# Editing a nanobody against a polyketide cyclase

Target, a polyketide cyclase from an unclassified Rhizobacter: MLQDVRIVTTSIAVPWQVVYEFARQPSLLPQWASGLAAGIVEEDGRWFGDSPMGRVQIEMAPDNPYGVLDHDVTLPDGTVFSNPMRAVANGDGCELSFTVFRADGVDSAQFEKDCAHVAGDLQALKRLMESRAHR

Starting nanobody: QVQLVESGGGLVQAGGSLRLSCAASGSVIGNNVMGWYRQAPGKQRELVAAINSGGSAEYADSVKGRFTISRDNAKNTVYLQMNSLKPGDTAVYYCNLETWLGRIRATYWGQGTQVTVSS

Predicted starting complex, target first:
Amino acid sequence: MLQDVRIVTTSIAVPWQVVYEFARQPSLLPQWASGLAAGIVEEDGRWFGDSPMGRVQIEMAPDNPYGVLDHDVTLPDGTVFSNPMRAVANGDGCELSFTVFRADGVDSAQFEKDCAHVAGDLQALKRLMESRAHR
Amino acid sequence: QVQLVESGGGLVQAGGSLRLSCAASGSVIGNNVMGWYRQAPGKQRELVAAINSGGSAEYADSVKGRFTISRDNAKNTVYLQMNSLKPGDTAVYYCNLETWLGRIRATYWGQGTQVTVSS
Repeated sequence: MLQDVRIVTTSIAVPWQVVYEFARQPSLLPQWASGLAAGIVEEDGRWFGDSPMGRVQIEMAPDNPYGVLDHDVTLPDGTVFSNPMRAVANGDGCELSFTVFRADGVDSAQFEKDCAHVAGDLQALKRLMESRAHR
Repeated sequence: QVQLVESGGGLVQAGGSLRLSCAASGSVIGNNVMGWYRQAPGKQRELVAAINSGGSAEYADSVKGRFTISRDNAKNTVYLQMNSLKPGDTAVYYCNLETWLGRIRATYWGQGTQVTVSS
């Protein structure tokens, strides 16, 4: 059975390779991913962040030439959330996308809020990338 | 994990005032929404007021002009000033926090505090 879906996007006036290289680094997530602002640490090749939901593990897709920024977030209870995210070329810049599926039991108003928070994080990354390029 | 502790409920005569407080403990960072819901016996839990981390607030129509929500981000505490109380405001008031990690949402509730408004 298909779920409702929203692909949340933003256009970034920075080459997609630059955006990809920044966004794939777990150590840089606190600079733009609001739920990880307390920081992230590496322990034995694994990445962990303190969040309101407890200490989470973050696993990025392997380095790749296609702009795949897919990542898994594992909560303390072992639940795993997979997050499809991509950076592709948009002219001389980047189109960044994040796919959000509407889980069972989530009404439309809640789904819009969830998508808005994803959009907020993508906008923070956009602002960060464009400010670094301006320098 | 976040825990929420309410205080300030009690018995008050109609026309009176009460101030509720809710302190959040644990790692409260990033974008979140704190607020108050209420539930009278036999009724559904309903939103009273909510305020985001940037200070933008919303209110149920039934309390606009009488209730004011505010927050102190340094203390991770939300307040509800309830003025001109009516018997219809009698309910258990629950503190609520919604928080996001990317698309992942979590919702936390306090145990509730009784507010009773006598005629």

The site combines a target loop bearing P52 and M53, a nearby stretch around G35, strands carrying V73, F81 and F98, and a polar helix presenting Q110, K113, D114 and H117. The nanobody reaches it mainly through its CDR3 loop.

Every structure and binding outcome here is computed, not measured. Numbering runs sequentially along each chain, not by an antibody scheme, and edits always name binder residues.

## 1. I104V

Problem: In CDR3, I104 rests against target M53, V73 and F81. What does I104V do to target engagement?

Solution: It probably weakens engagement. Valine, one carbon shorter, no longer reaches V73, suggesting that it underfills this hydrophobic patch.

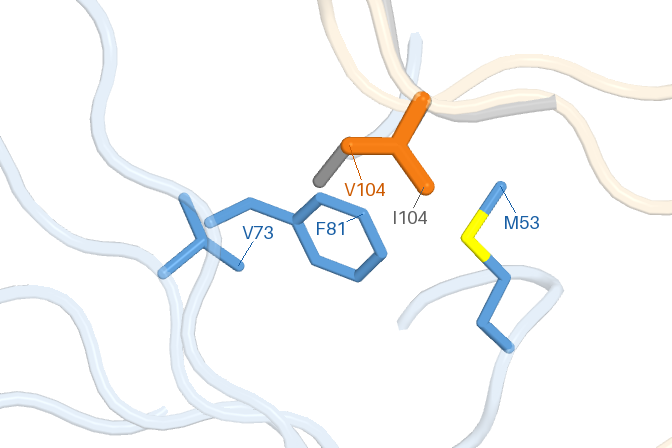
I104V, with the old side chain gray, the new one orange, and target M53, V73 and F81 blue. Dashes in these pictures mark polar contacts in a single prediction; only those that persist from model to model count as bonds in the text.

## 2. R105H

Problem: CDR3's R105 touches target Q110 and forms a salt bridge with target D114. Does R105H impair binding?

Solution: No, predicted binding improves, and the edit is kept. Histidine retains Q110 without the bridge, while binder V2 gains a backbone hydrogen bond to target P52. A compact side chain may let the binder settle better.

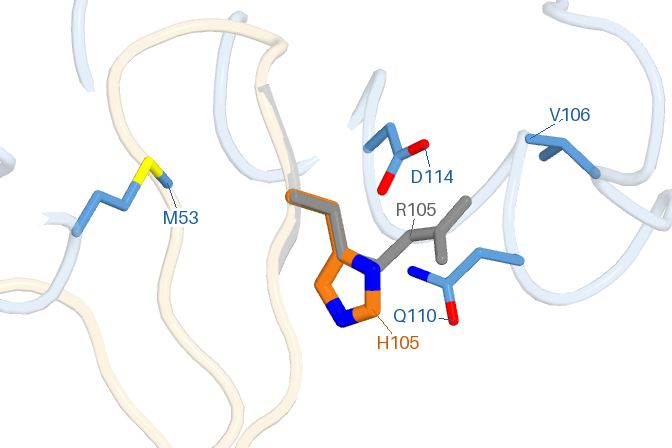
R105H beside target Q110 and D114.

## 3. N31M/W100K/Y108V

Problem: CDR1's N31 hydrogen-bonds to target H117. In CDR3, W100 lies against target K113 and H117 and bonds to D114, while Y108 grazes target P52 and M53. Does N31M/W100K/Y108V hold on any differently?

Solution: Yes, its predicted hold is far weaker, with no reliable placement. Lysine near target K113 could be repelled, but no single edit can be blamed.

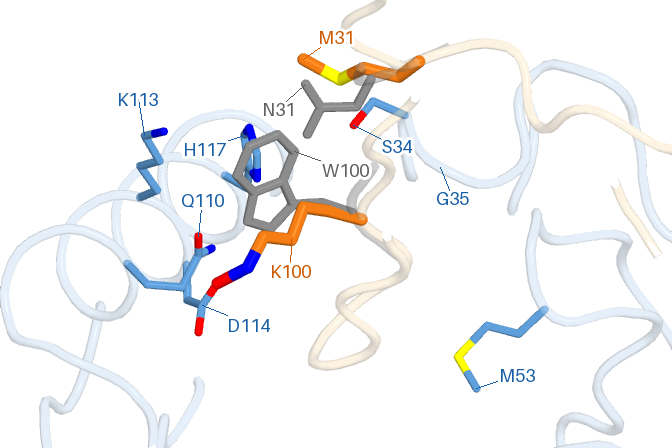
W100K and N31M with target S34, K113, D114 and H117.

## 4. T99S/L101I

Problem: In CDR3, T99 touches target P52 and M53, and L101 meets target G35, L36, M53, V56 and V73. Would T99S/L101I improve on the best design so far?

Solution: Yes, an improvement is predicted, and both edits carry forward. Serine keeps only P52, isoleucine drops V73, and binder N31 gains hydrogen bonds to target S34. Together the edits may seat CDR1 better.

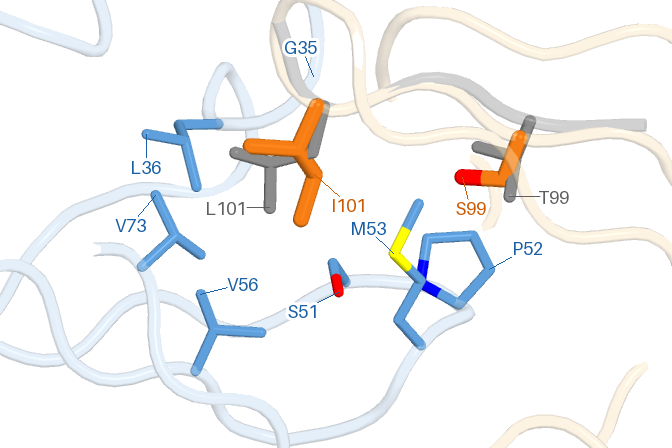
L101I and T99S with target L36, P52, M53 and V56.

## 5. H105R

Problem: Binder H105 now touches and hydrogen-bonds to target Q110. What does the reversal H105R do to engagement?

Solution: Engagement is probably weaker. The salt bridge to target D114 returns, but binder N31 loses its bonds to target S34. The charge pair apparently does not repay what it disturbs.

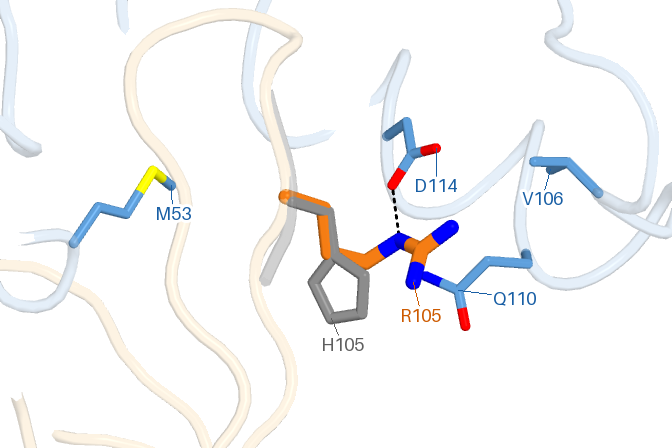
H105R beside target Q110 and D114.

## 6. W100Q/I104L

Problem: Binder W100 contacts target K113, D114 and H117, and I104 covers target M53, V73 and F81. Does W100Q/I104L impair binding?

Solution: Yes, predicted binding is severely impaired. Glutamine preserves the D114 hydrogen bond but leaves K113, and leucine misses V73. Tryptophan's broad ring, isoleucine's branching or both may matter.

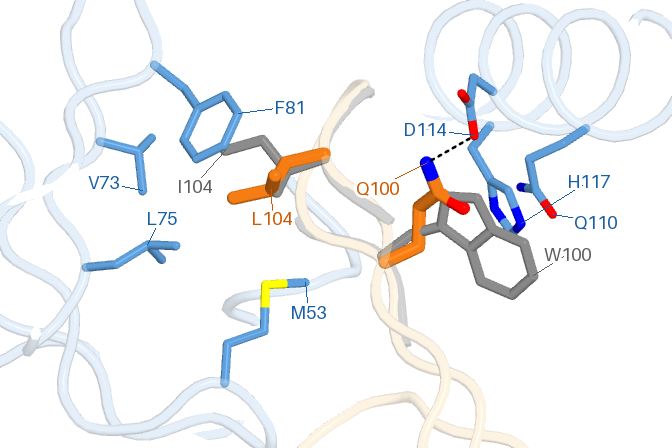
W100Q and I104L with target V73, F81, D114 and H117.

## 7. S27V/I101V/A106Y

Problem: CDR1's S27 skims target A38 and P52. In CDR3, I101 meets target G35, L36, M53 and V56, and A106 also touches M53. Does S27V/I101V/A106Y change the binder's hold?

Solution: Yes, the computed hold is much weaker, and the binder's position is uncertain. Tyrosine might crowd M53, but there are no dependable contacts to check.

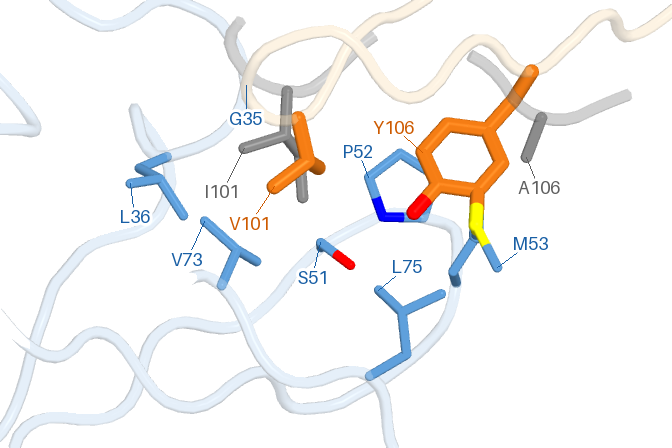
I101V and A106Y with target L36, P52 and M53.

## 8. S27Y/G30K/L97F

Problem: In CDR1, S27 brushes target A38 and P52, and G30 brushes target S34 and A37. CDR3's L97 leans on P52. Would S27Y/G30K/L97F be an improvement?

Solution: No, a large setback is predicted. Both new rings touch P52, but lysine finds no lasting partner, and binder N31 loses its bonds to S34. CDR1 may be displaced.

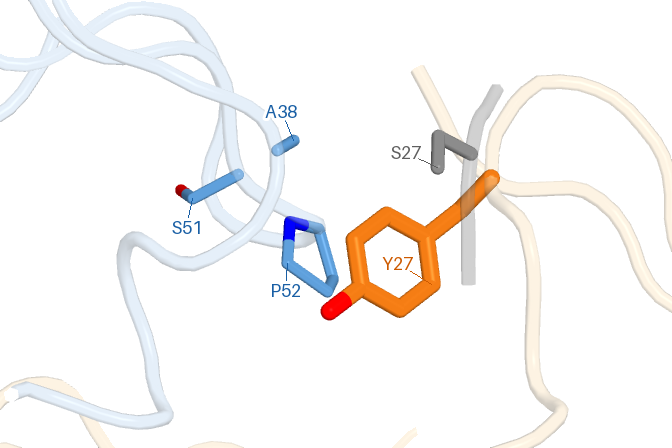
S27Y near target A38, S51 and P52.

## 9. S99Q/G102E/Y108F

Problem: In CDR3, S99 and Y108 touch target P52, while G102 hardly reaches target H117, V118 and D121. How does S99Q/G102E/Y108F affect engagement?

Solution: Engagement is probably stronger, and all three edits are kept. Glutamate hydrogen-bonds to target H71, lies against target F98 and bonds through its backbone to H117. Glutamine stays on P52, which phenylalanine only grazes. Filling the space beside H71 plausibly helps, though this candidate does not isolate it.

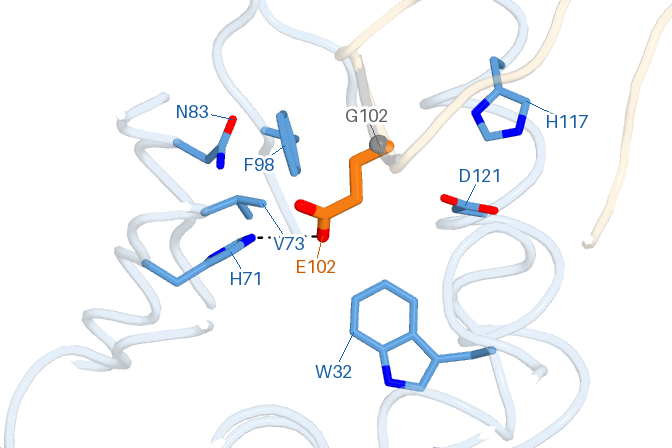
G102E among target H71, F98 and H117.

## 10. I101L/F108L

Problem: Binder I101 now sits against target L36, S51 and M53, and F108 skims target P52. Does I101L/F108L impair binding?

Solution: Yes, modelled binding is impaired. L101 trades S51 for target G35 and V56, while L108 has no consistent contact. Shape may count for more than the number of neighbours, but either edit could be responsible.

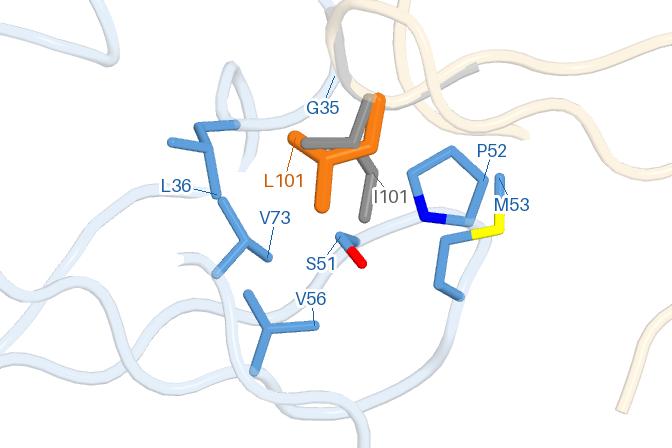
I101L with target G35, L36, S51, M53 and V56.

## 11. S27D/I29G/E102N

Problem: In CDR1, S27 grazes target S51 and P52, and I29 rests on both and on target A38. Binder E102 engages target H71, F98 and H117. Does S27D/I29G/E102N hold on differently?

Solution: Yes, it is expected to hold far less well. Aspartate approaches the like charge of target D50, glycine gives up most of isoleucine's packing, and asparagine keeps the H71 bond but not the H117 one. Repulsion and lost packing may both contribute.

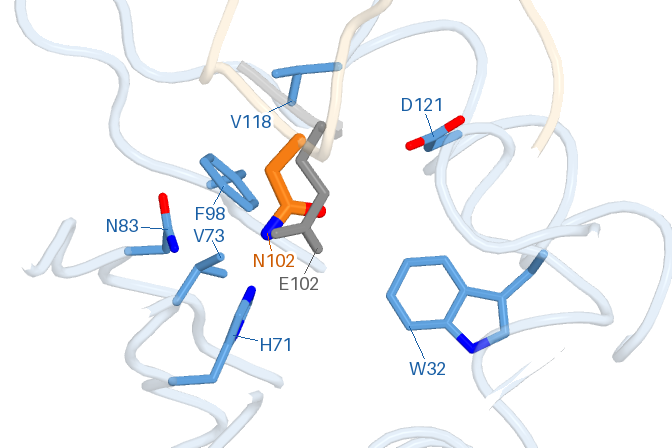
E102N among target H71, N83 and F98.

## 12. I29F/E102G/H105R

Problem: Binder I29 touches target A38, S51 and P52, E102 bonds to target H71, and H105 to target Q110. Would I29F/E102G/H105R beat the best design so far?

Solution: No, the prediction is a major setback. Phenylalanine adds target G35 and D50, and arginine bridges to target D114, but glycine abandons target H71 and F98. That vacancy may compound the cost of arginine seen earlier.

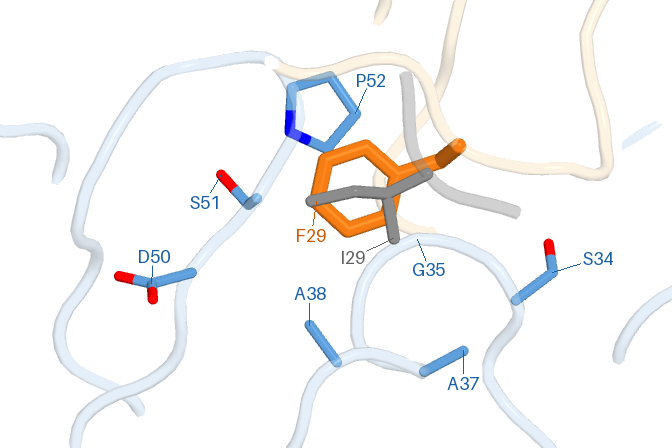
I29F with target G35, A38, D50, S51 and P52.

## 13. G30N/R103Y

Problem: Binder G30 skims target S34 and G35. CDR3's R103 lies along target F81, F98 and V100, hydrogen-bonding to N83 and the S82 backbone. What does G30N/R103Y do to engagement?

Solution: It probably weakens it greatly. Tyrosine touches N83 and F98 without either bond, asparagine finds no stable partner, and binder N31 loses its backbone bond to S34. Either loop could account for the decline.

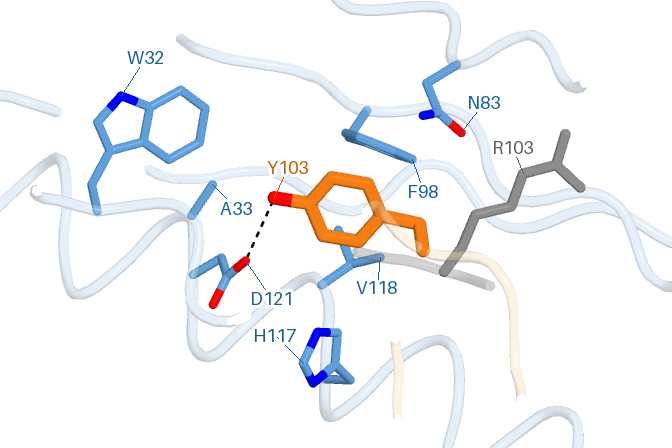
R103Y near target W32, N83 and F98.

## 14. Q99H/I101V

Problem: Binder Q99 touches target P52, and I101 meets target L36, S51 and M53. Does Q99H/I101V impair binding?

Solution: Yes, predicted binding suffers. Histidine adds a hydrogen bond to the target G35 backbone, but valine misses S51, and binder I29 leaves S51 and P52. The lost packing may outweigh the new bond.

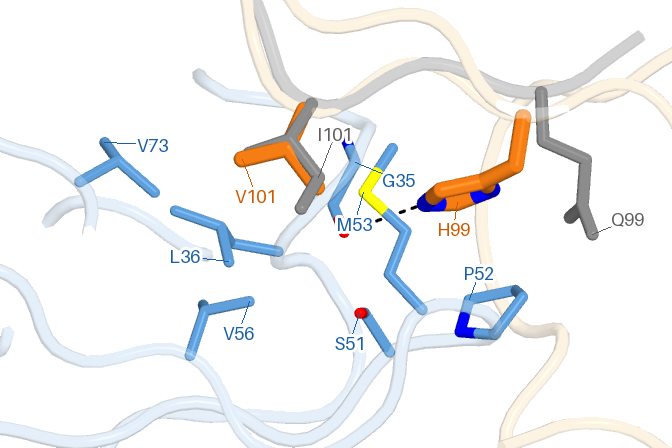
I101V and Q99H with target G35, L36, S51 and P52.

## 15. I29S/E102M/R103F

Problem: Binder I29 rests on target A38, S51 and P52, E102 bonds to target H71, and R103 to target S82 and N83. Does I29S/E102M/R103F alter the hold?

Solution: Yes, the modelled hold is far weaker. The binder shifts, with methionine reaching target L36 and V73, phenylalanine meeting target W32 and H71, and serine scarcely touching anything. New hydrophobic contacts seem a poor substitute for the original arrangement.

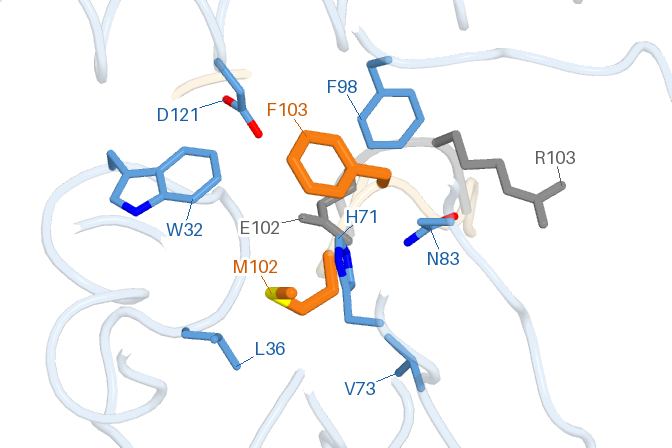
E102M and R103F with target W32, L36, H71 and F98.

## 16. G30L

Problem: Binder G30 makes only glancing contact with target S34 and G35. Would G30L improve the design?

Solution: No, a large setback is predicted. Leucine finds no firm contact, binder I29 leaves target A38 and S51, and binder N31 exchanges its backbone bond to S34 for another hydrogen bond there. Glycine's small size or backbone freedom probably helps position its neighbours.

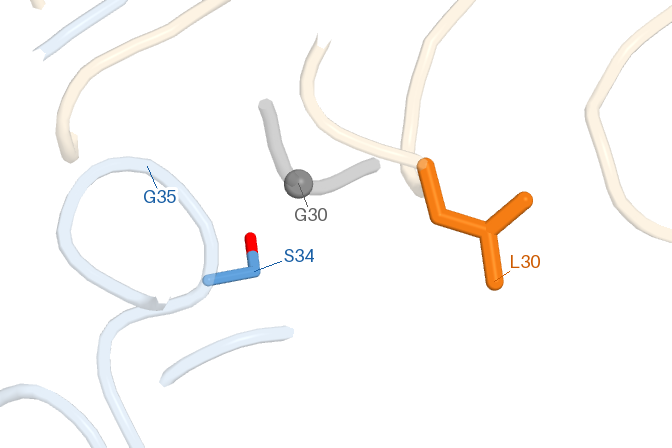
G30L beside target S34 and G35.

## 17. I29V/G30D

Problem: Binder I29 lies on target A38, S51 and P52, and G30 brushes target S34 and G35. How does I29V/G30D affect engagement?

Solution: Engagement is probably weaker. Valine keeps P52 but moves onto S34 and G35, aspartate merely grazes S34, and binder N31 again loses its backbone bond. This fits a preference for glycine, although valine may contribute.

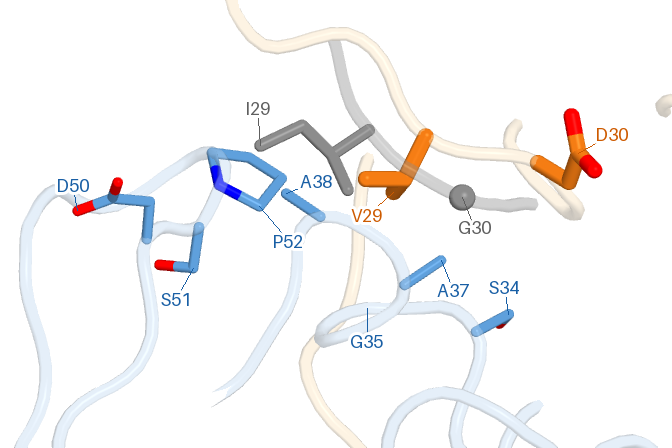
I29V and G30D with target S34, G35, A38 and P52.

## 18. R103Q

Problem: Binder R103 spans target F81, F98 and V100 and bonds to target S82 and N83. Does R103Q impair binding?

Solution: No, predicted binding is about the same, and the design keeps arginine. Glutamine retains N83, F98 and V100, and bonds to the backbone of target F101 instead of S82. Positive charge therefore seems dispensable here.

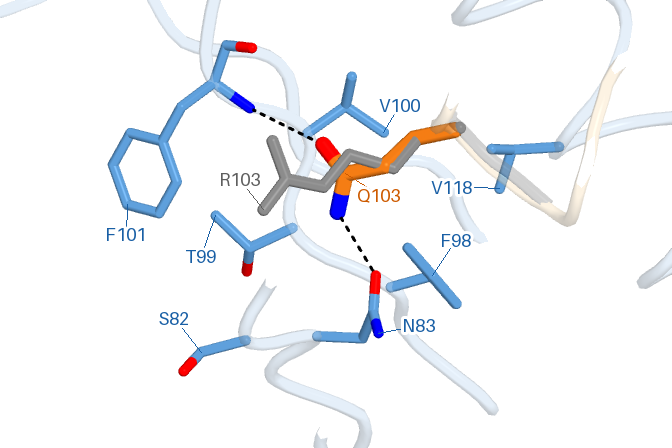
R103Q with target N83, F98, V100 and F101.

## What this target wants

The best design overall carries T99Q/L101I/G102E/R105H/Y108F. It is predicted to bind far better than the start, with a confidently modelled interface.

Final nanobody: QVQLVESGGGLVQAGGSLRLSCAASGSVIGNNVMGWYRQAPGKQRELVAAINSGGSAEYADSVKGRFTISRDNAKNTVYLQMNSLKPGDTAVYYCNLEQWIERIHATFWGQGTQVTVSS

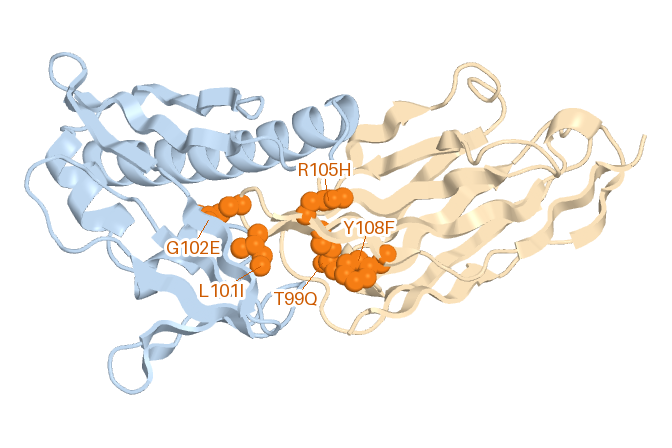
The final complex, with the target pale blue, the binder pale orange and the side chains that differ from the start as orange spheres.

The predictions favor a CDR3 that pairs fitted hydrophobic side chains with hydrogen bonding. Isoleucines at binder positions 101 and 104 flank target M53, with alanine alongside at 106. Glutamate at 102 reaches target H71, and a long polar side chain at 103, arginine or glutamine, bonds to target N83. Along the target helix, the favored design keeps E98 and W100 and takes histidine over arginine at 105. In CDR1, it keeps I29 for packing, glycine at 30 and the N31 backbone bond to target S34.

Single edits support the preferences at binder positions 30, 103, 104 and 105, while the rest are inferred from combined edits or contacts alone. The predictions argue against replacing G30, shortening I104 or restoring R105 for its salt bridge. More tentatively, they disfavor aromatic rings at 103, valine at 101, losing W100 and placing an acid near target D50.